Scientist: The target is an AsnC family transcriptional regulator from Alphaproteobacteria: METQTLSEPDRALLRQIQRDCTLPVKDLAEAVGMSPSTAWRRMQDFERQGLIRARVALLDAQALGLDVTMQVSVNIRSQTEEGRAAFERFVRVEDAVQRCLAVTGEQDYILLVRMRDVAAFERFLMERLLAHPSVASAHSQLVLREVKSGPALPV

The starting design is an 81-residue minibinder: GYRAVASALFALLAAAAKRKDEDTPGTSAVIKIEKGEKVGKRRKDKAVLRIPGLIVRVIHDANVENEAEDIITIEIEPNNN

Modelled complex:
């Protein structure tokens, strides 16, 4: 996918919407020095091109009673395309897995898992993750604090 | 059996998680579980718990055809982390 060259007003618009995407287009345009019609057109272009992937709300895990966050490094038993695809399909349907990254190095995947408590994590780990035929090992680290975790990208 | 040992490891992890607000760094609350490869009728699974003050290593040497021949080894050592 090729992207257009981004002007500085484009970048300012993108930075603003990453901070608060609920502002009316008129207010966004004023903040960055564009006409409303230009800002509207640029936003349409960004969405059409896939630069803006989604508009979502961010929720607080602690407020939802998700008091345990685990970073889980997973090695798979088989390096076949089928084995990798099967594990990835499994992960995609697991609501407790907020993030799954295929990585280089000694581990194959890194997962971020959200649970109410350690007992729930034990059940997930033993009955779901380690029970999966593709999974050879799981190395779980308790997350003490999320020092920085926002979705913003540098623009 | 092994399930009871695994549940004990998670109980220790839960206790460590309650103490995380006391400025204890996260590298001291880790559980690693490795599923072994089957060799003949045997499979060795390994679990390691690392929490403040304690390392517990468990080896579950299972006979996949006869659980009565399972061997569970537990090693406990201090964790100076």
């Amino acid at each position: 996918m090729e992207t257009q060259t981004l002007s500085e007003p484009d970048r300012a618009l993108l930075r603003q919407i990453q901070r608060d995407c609920t502002l009316p287009v008129k207010d966004l345009a004023e903040a960055v020095g564009m006409s409303p019609s230009t800002a509207w057109r640029r936003m349409q272009d960004f969405e059409r091109q896939g630069l803006i992937r989604a508009r979502v709300a961010l929720l607080d895990a602690q407020a939802l009673g998700l008091d345990v966050t685990m970073q889980v490094s997973v090695n798979i038993r088989s390096q076949t395309e089928e084995g990798r695809a099967a594990f990835e399909r499994f992960v995609r349907v697991e609501d407790a897995v907020q993030r799954c990254l295929a990585v280089t190095g000694e581990q194959d995947y890194i997962l971020l898992v959200r649970m109410r408590d350690v007992a729930a994590f034990e059940r997930f780990l033993m009955e779901r993750l380690l029970a999966h035929p593709s999974v050879a090992s799981a190395h779980s680290q308790l997350v003490l604090r999320e020092v920085k975790s926002g979705p913003a990208l540098p623009v | 059996g092994y399930r009871a040992v695994a549940s004990a490891l998670f109980a220790l992890l839960a206790a460590a998680a309650k103490r995380k607000d006391e400025d204890t760094p996260g590298t001291s609350a880790v559980i690693k579980i490795e599923k072994g490869e089957k060799v003949g009728k045997r499979r060795k699974d390994k679990a390691v718990l690392r929490i403040p003050g304690l390392i517990v290593r468990v080896i579950h040497d299972a006979n996949v055809e006869n659980e009565a021949e399972d061997i569970i080894t537990i090693e406990i050592e201090p964790n100076n982390n």

Where do they meet?

Colleague: The binder's first strand pairs with the target strand spanning A136 to L142, while its first helix rests against the target helix carrying V118, F121, E122, L125 and M126. All structures and binding effects here are computed; no binder was made or measured.

Scientist: What does I55L do? Binder I55, on the third strand, has no lasting contact with the target.

Colleague: Predicted binding is about the same. Leucine makes no steady contact either, so the start remains our reference, the best design so far.

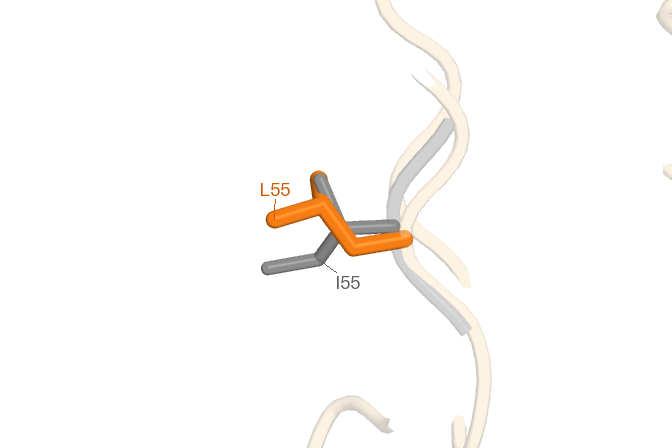
I55L, with no target residue near enough to draw; close-ups show old side chains in gray, new ones in orange and target residues in blue. Dashes in these pictures mark polar contacts in a single prediction; some don't hold up in repeat predictions, and the text doesn't count them.

Scientist: And I31T, where the binder's backbone hydrogen-bonds to that of target S140?

Colleague: A large predicted loss, with no reliable placement of the binder. Threonine has the same backbone groups, so isoleucine's nonpolar bulk may be what supports the pairing.

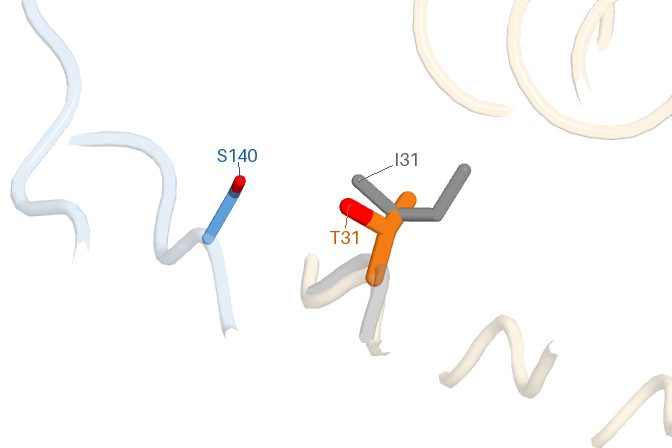
I31T beside target S140.

Scientist: Binder F10 nestles against target V118, F121, E122, L125 and M126. What about F10E?

Colleague: It is predicted to weaken binding greatly. No convincing bound arrangement emerges, plausibly because a charge is costly to bury in this mostly nonpolar patch.

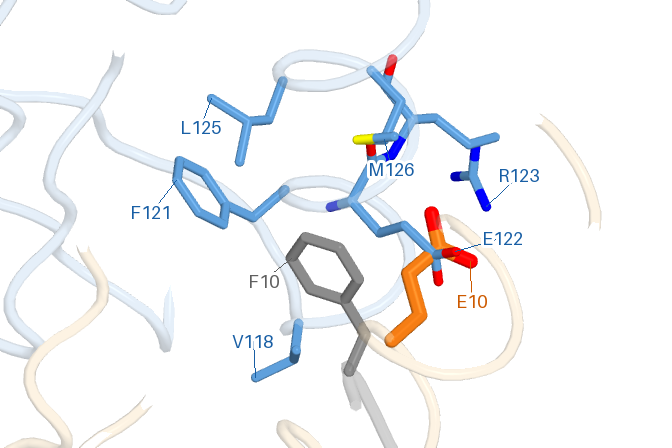
F10E overlaid on the reference pose, with target V118, F121, E122, L125 and M126.

Scientist: Does the opposite charge, F10K, behave differently near target E122?

Colleague: It too gives a large predicted loss, leaving the binder's position uncertain. Any attraction to E122 apparently cannot replace the ring's packing.

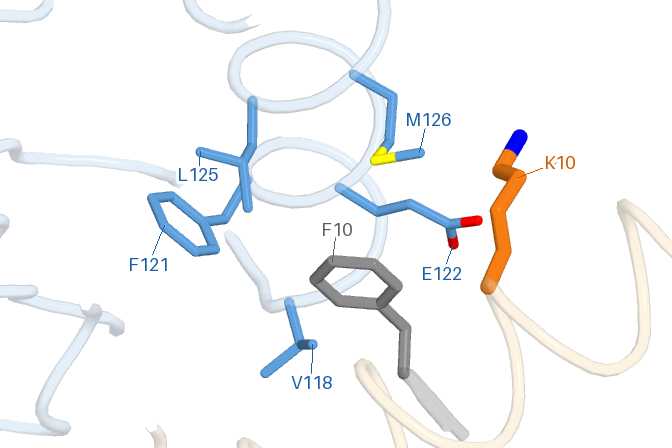
F10K overlaid on the reference pose, with target F121, E122, L125 and M126.

Scientist: Back opposite target S140, how does I31H fare?

Colleague: Predicted binding falls sharply, and there is no trustworthy pose to inspect. Threonine and histidine differ in size but are both more polar than isoleucine, suggesting a need for a nonpolar side chain.

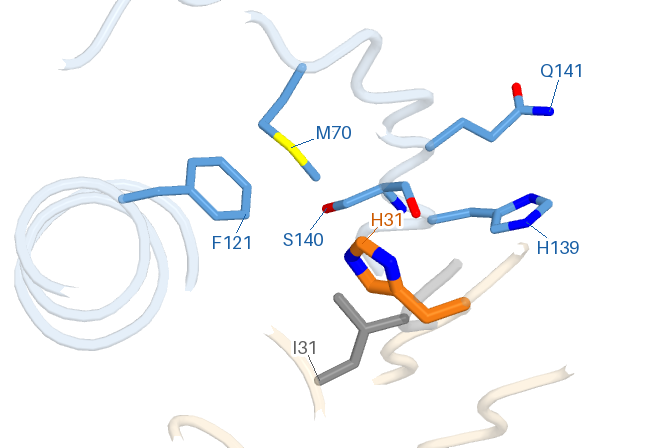
I31H overlaid on the reference pose, with target M70, F121 and S140.

Scientist: Binder V30 lies against target H139 and Q141. What comes of V30S?

Colleague: A predicted gain, making this the reference. Serine touches only Q141, while binder I33 picks up target M126. Perhaps the smaller, polar residue suits these polar neighbours and lets the strand settle differently.

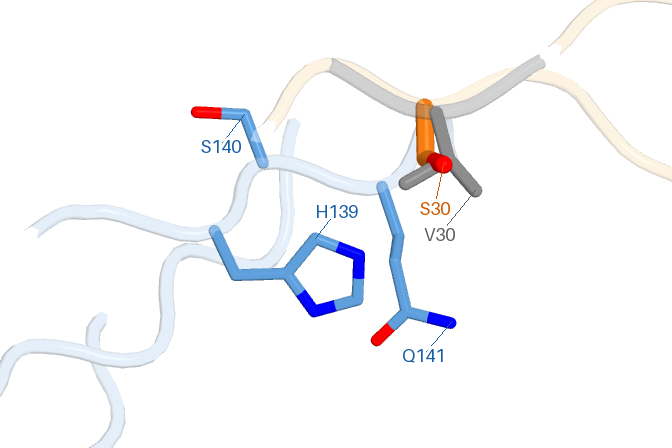
V30S with target H139, S140 and Q141.

Scientist: On the binder's helix, A6 just grazes target E122 and M126. What about A6M?

Colleague: This substitution is predicted to strengthen binding and is carried forward. Methionine rests against target M126, probably covering nonpolar surface that alanine is too short to reach.

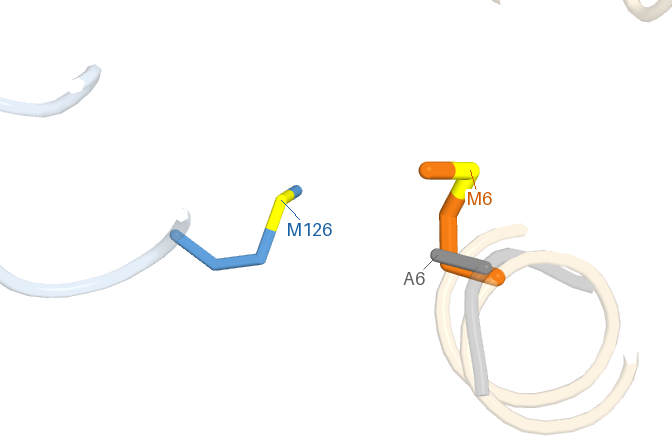
A6M beside target M126.

Scientist: And A29I? That alanine touches target L142 and shares a backbone hydrogen bond with it.

Colleague: It joins the reference with a predicted gain. Both interactions persist, although binder K20 loses a hydrogen bond to target D67's backbone and binder D23 loses contact with target L144. Isoleucine's preference for strands and greater nonpolar surface may outweigh that.

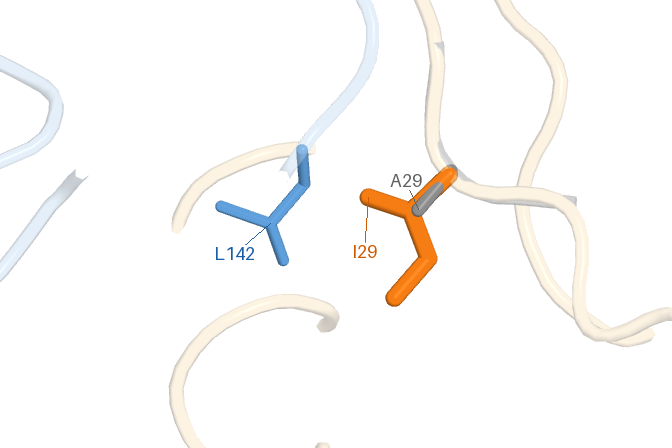
A29I beside target L142.

Scientist: Binder I33 contacts target M126 and L130, and pairs with the backbone of A138. What happens with I33K?

Colleague: The predicted loss is large. Lysine keeps the same partners, so contacts alone don't explain it; placing a charge among nonpolar side chains is a likely cost.

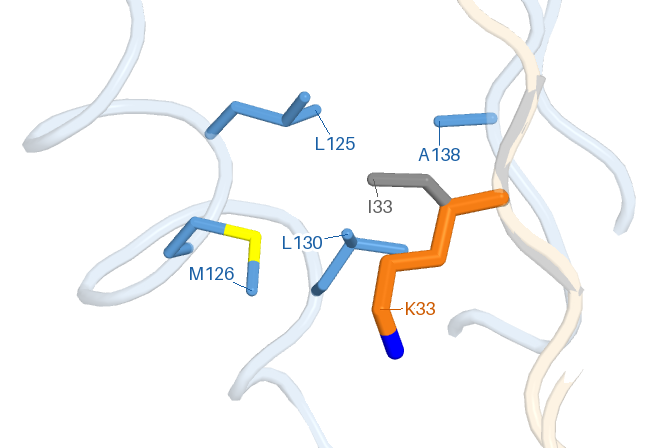
I33K with target L125, M126, L130 and A138.

Scientist: What about R3K, at a binder helix position with no persistent target contact?

Colleague: Predicted binding hardly moves, and R3 stays. Lysine preserves the charge and likewise finds no steady partner.

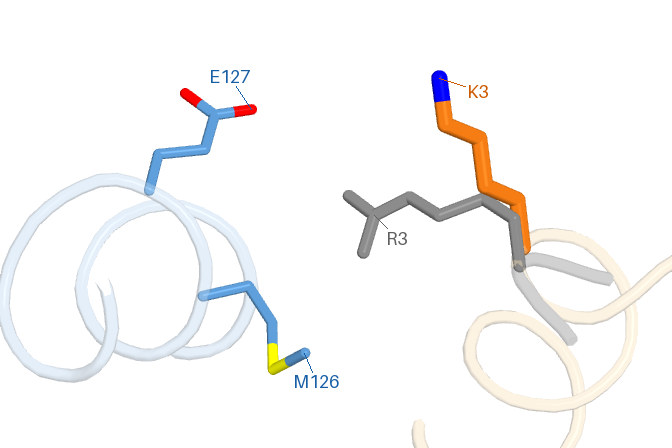
R3K with target M126 and E127.

Scientist: Binder D23, in a loop, brushes target R145, and binder K32 leans on target H139. How does D23R+K32H do?

Colleague: The pair brings a predicted gain and becomes the reference. R23 lies against target L144, H32 adds a hydrogen bond to its contact with H139, and binder K20 regains its bond to target D67's backbone. Any of these could help; this trial cannot separate the substitutions.

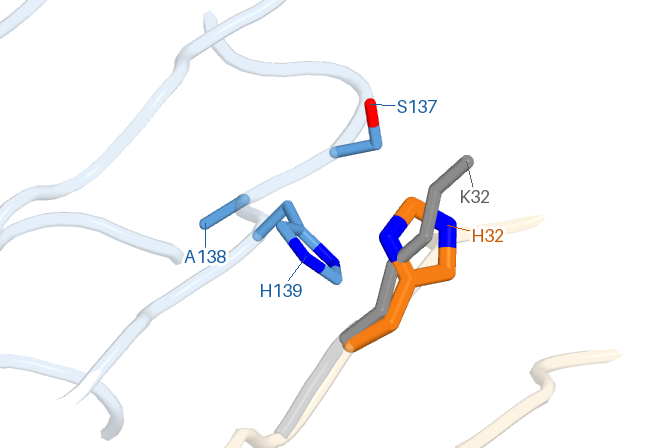
K32H with target S137, A138 and H139.

Scientist: Binder F10 now touches target F121, E122, L125 and M126. What if it stays nonpolar, as in F10M?

Colleague: That is predicted to weaken binding. Methionine keeps F121 and E122 but loses L125 and M126, suggesting that a flexible chain covers this patch less well than a broad ring.

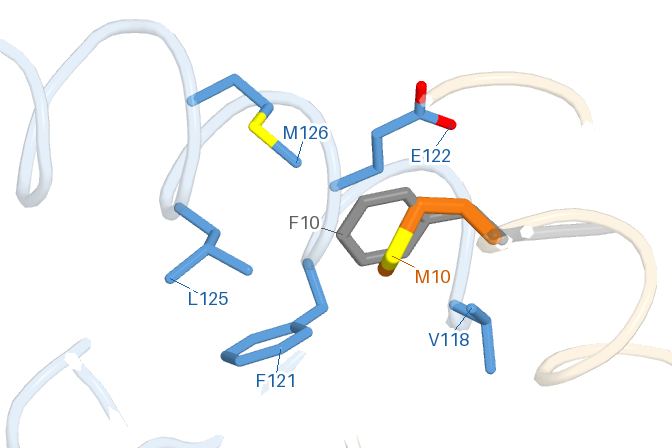
F10M with target F121, E122, L125 and M126.

Scientist: And I33E, replacing the isoleucine against target M126 and L130?

Colleague: A predicted loss. Glutamate retains L130 and the backbone bond to target A138 but gives up M126. Binder R3 now touches M126 and forms salt bridges with target E122 and E127, apparently without compensating fully. Neither charge seems to suit position 33.

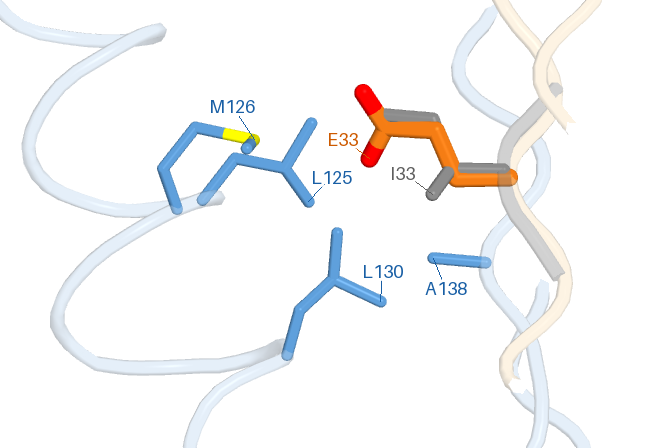
I33E with target L125, M126, L130 and A138.

Scientist: Its neighbour E34 sits against target S137. What does E34F change?

Colleague: Little in predicted binding, so the reference stands. Phenylalanine also touches S137, while binder H32 loses its hydrogen bond to target H139. A small polar serine probably offers the ring little to grip.

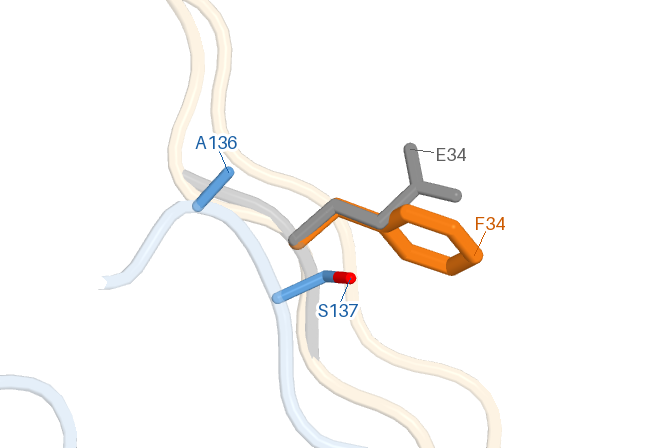
E34F with target A136 and S137.

Scientist: What about K35F? Binder K35 touches target R77 and L130 and hydrogen-bonds to the backbones of L130, H132 and V135. Its own backbone bonds to target R77 and A136, though its charge sits close to the positive R77.

Colleague: Binding is predicted to weaken. Phenylalanine touches R77, L130 and A136, but only the A136 hydrogen bond survives. Lysine's bonds to backbone oxygens seem worth more than relief from charge repulsion.

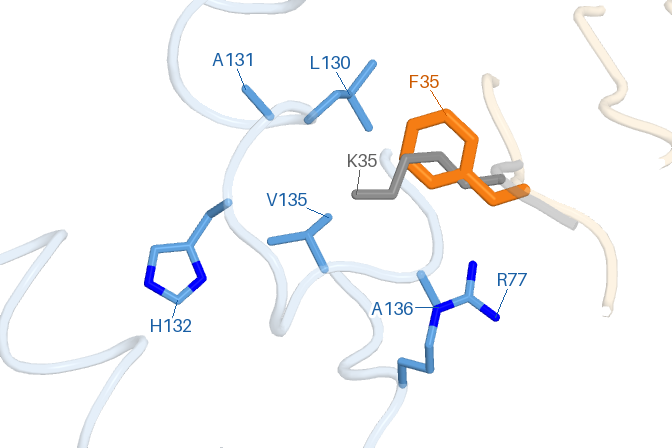
K35F with target R77, L130, H132, V135 and A136.

Scientist: Binder A14 contacts target V118, and binder S30 contacts target Q141. How does A14K+S30G compare?

Colleague: It comes out as a predicted loss. K14 still meets V118, while G30 loses Q141 and only skims target S140, to which binder I31 gains a hydrogen bond through its backbone. Charge beside valine or a glycine-loosened strand could be responsible, but neither is isolated.

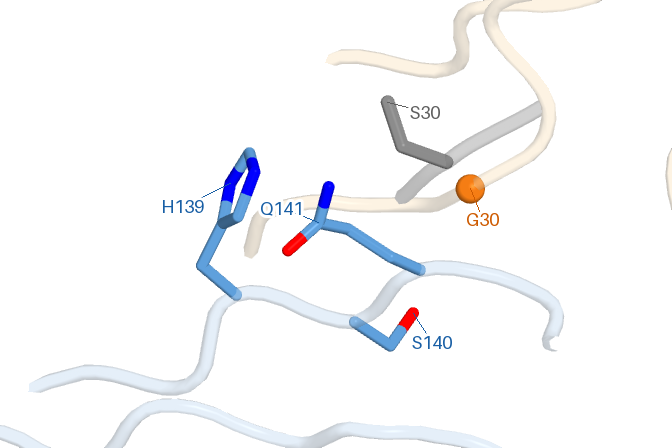
S30G with target H139, S140 and Q141.

Scientist: What does F10R do where the ring meets target F121, E122, L125 and M126?

Colleague: It is predicted to weaken binding severely. Arginine touches only target A119 and E122, leaving the ring's nonpolar partners behind, which fits a patch ill suited to charge.

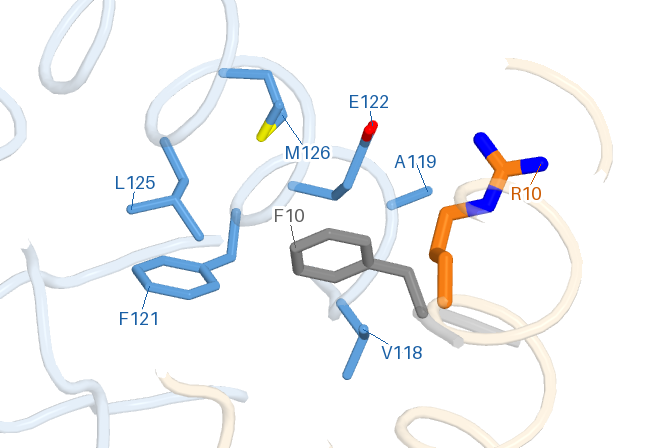
F10R with target A119, F121, E122, L125 and M126.

Scientist: And K20V+H32S? Binder K20 hydrogen-bonds to target D67's backbone, and binder H32 to target H139.

Colleague: Together they give a predicted loss. V20 trades the D67 bond for contact with target L144, S32 still touches and bonds to H139, and binder S7 gains a hydrogen bond to target E122. Losing the D67 bond may matter, though the smaller residue at 32 could also contribute.

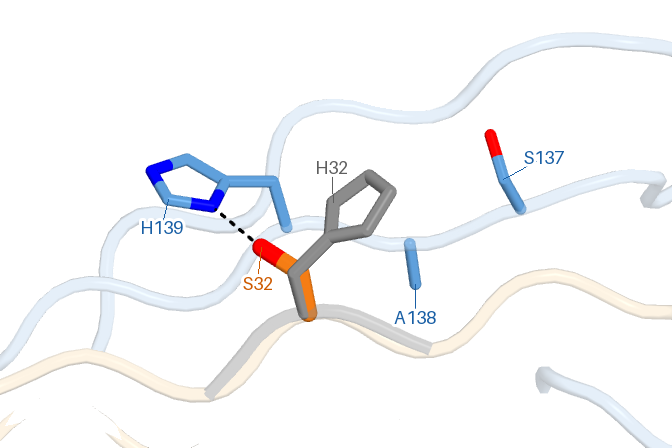
H32S with target S137, A138 and H139.

Scientist: What about H32K alone, restoring lysine where histidine touches and bonds to target H139?

Colleague: Predicted binding is essentially level, so H32 stays. Lysine keeps the contact without the hydrogen bond, which points to D23R as the likelier source of the earlier pair's gain.

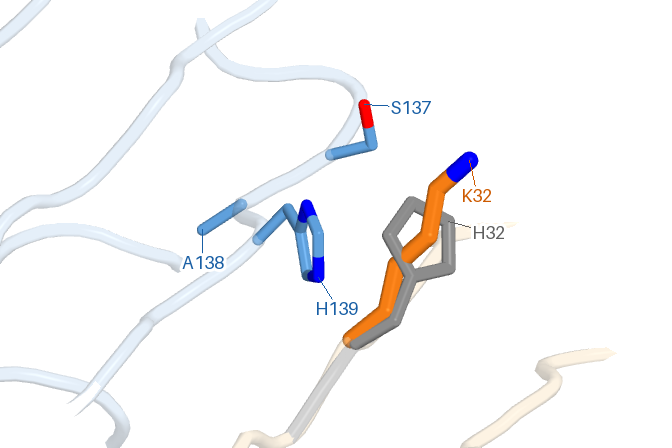
H32K with target S137, A138 and H139.

Scientist: Which design ranks highest overall?

Colleague: The one carrying A6M+D23R+A29I+V30S+K32H, with a large predicted gain over the start and a confidently modelled interface: GYRAVMSALFALLAAAAKRKDERTPGTSISIHIEKGEKVGKRRKDKAVLRIPGLIVRVIHDANVENEAEDIITIEIEPNNN

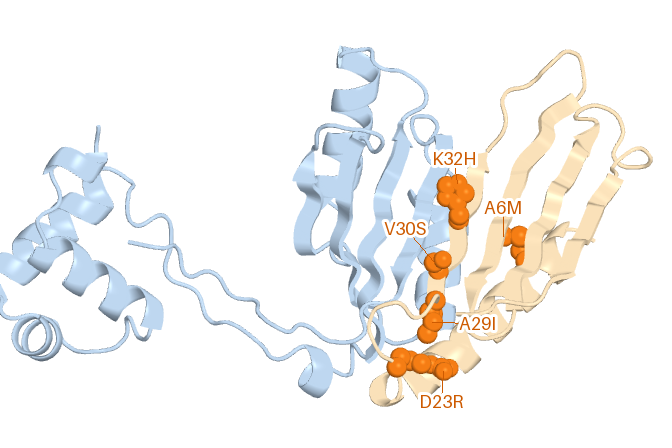
The final complex, with the target pale blue, the binder pale orange and side chains that differ from the start as orange spheres.

Scientist: So what does this target want from a binder?

Colleague: The predictions favor a strand paired along target A136 to L142, with isoleucines at binder positions 29, 31 and 33 and serine over valine at 30. On the binder's helix, they favor the aromatic F10 across target F121, L125 and M126, with a long nonpolar residue at 6 reaching M126. Positive residues have a place too: binder K35 bonding to the target's backbone, probably R23 against target L144, and possibly K20 near target D67.

The substitutions at binder positions 3, 34 and 55 make little predicted difference, and 32 accepts histidine or lysine. The predictions argue against charge at 10 or 33, polar residues at 31, methionine in place of the F10 ring, and trading K35's hydrogen bonds for nonpolar bulk.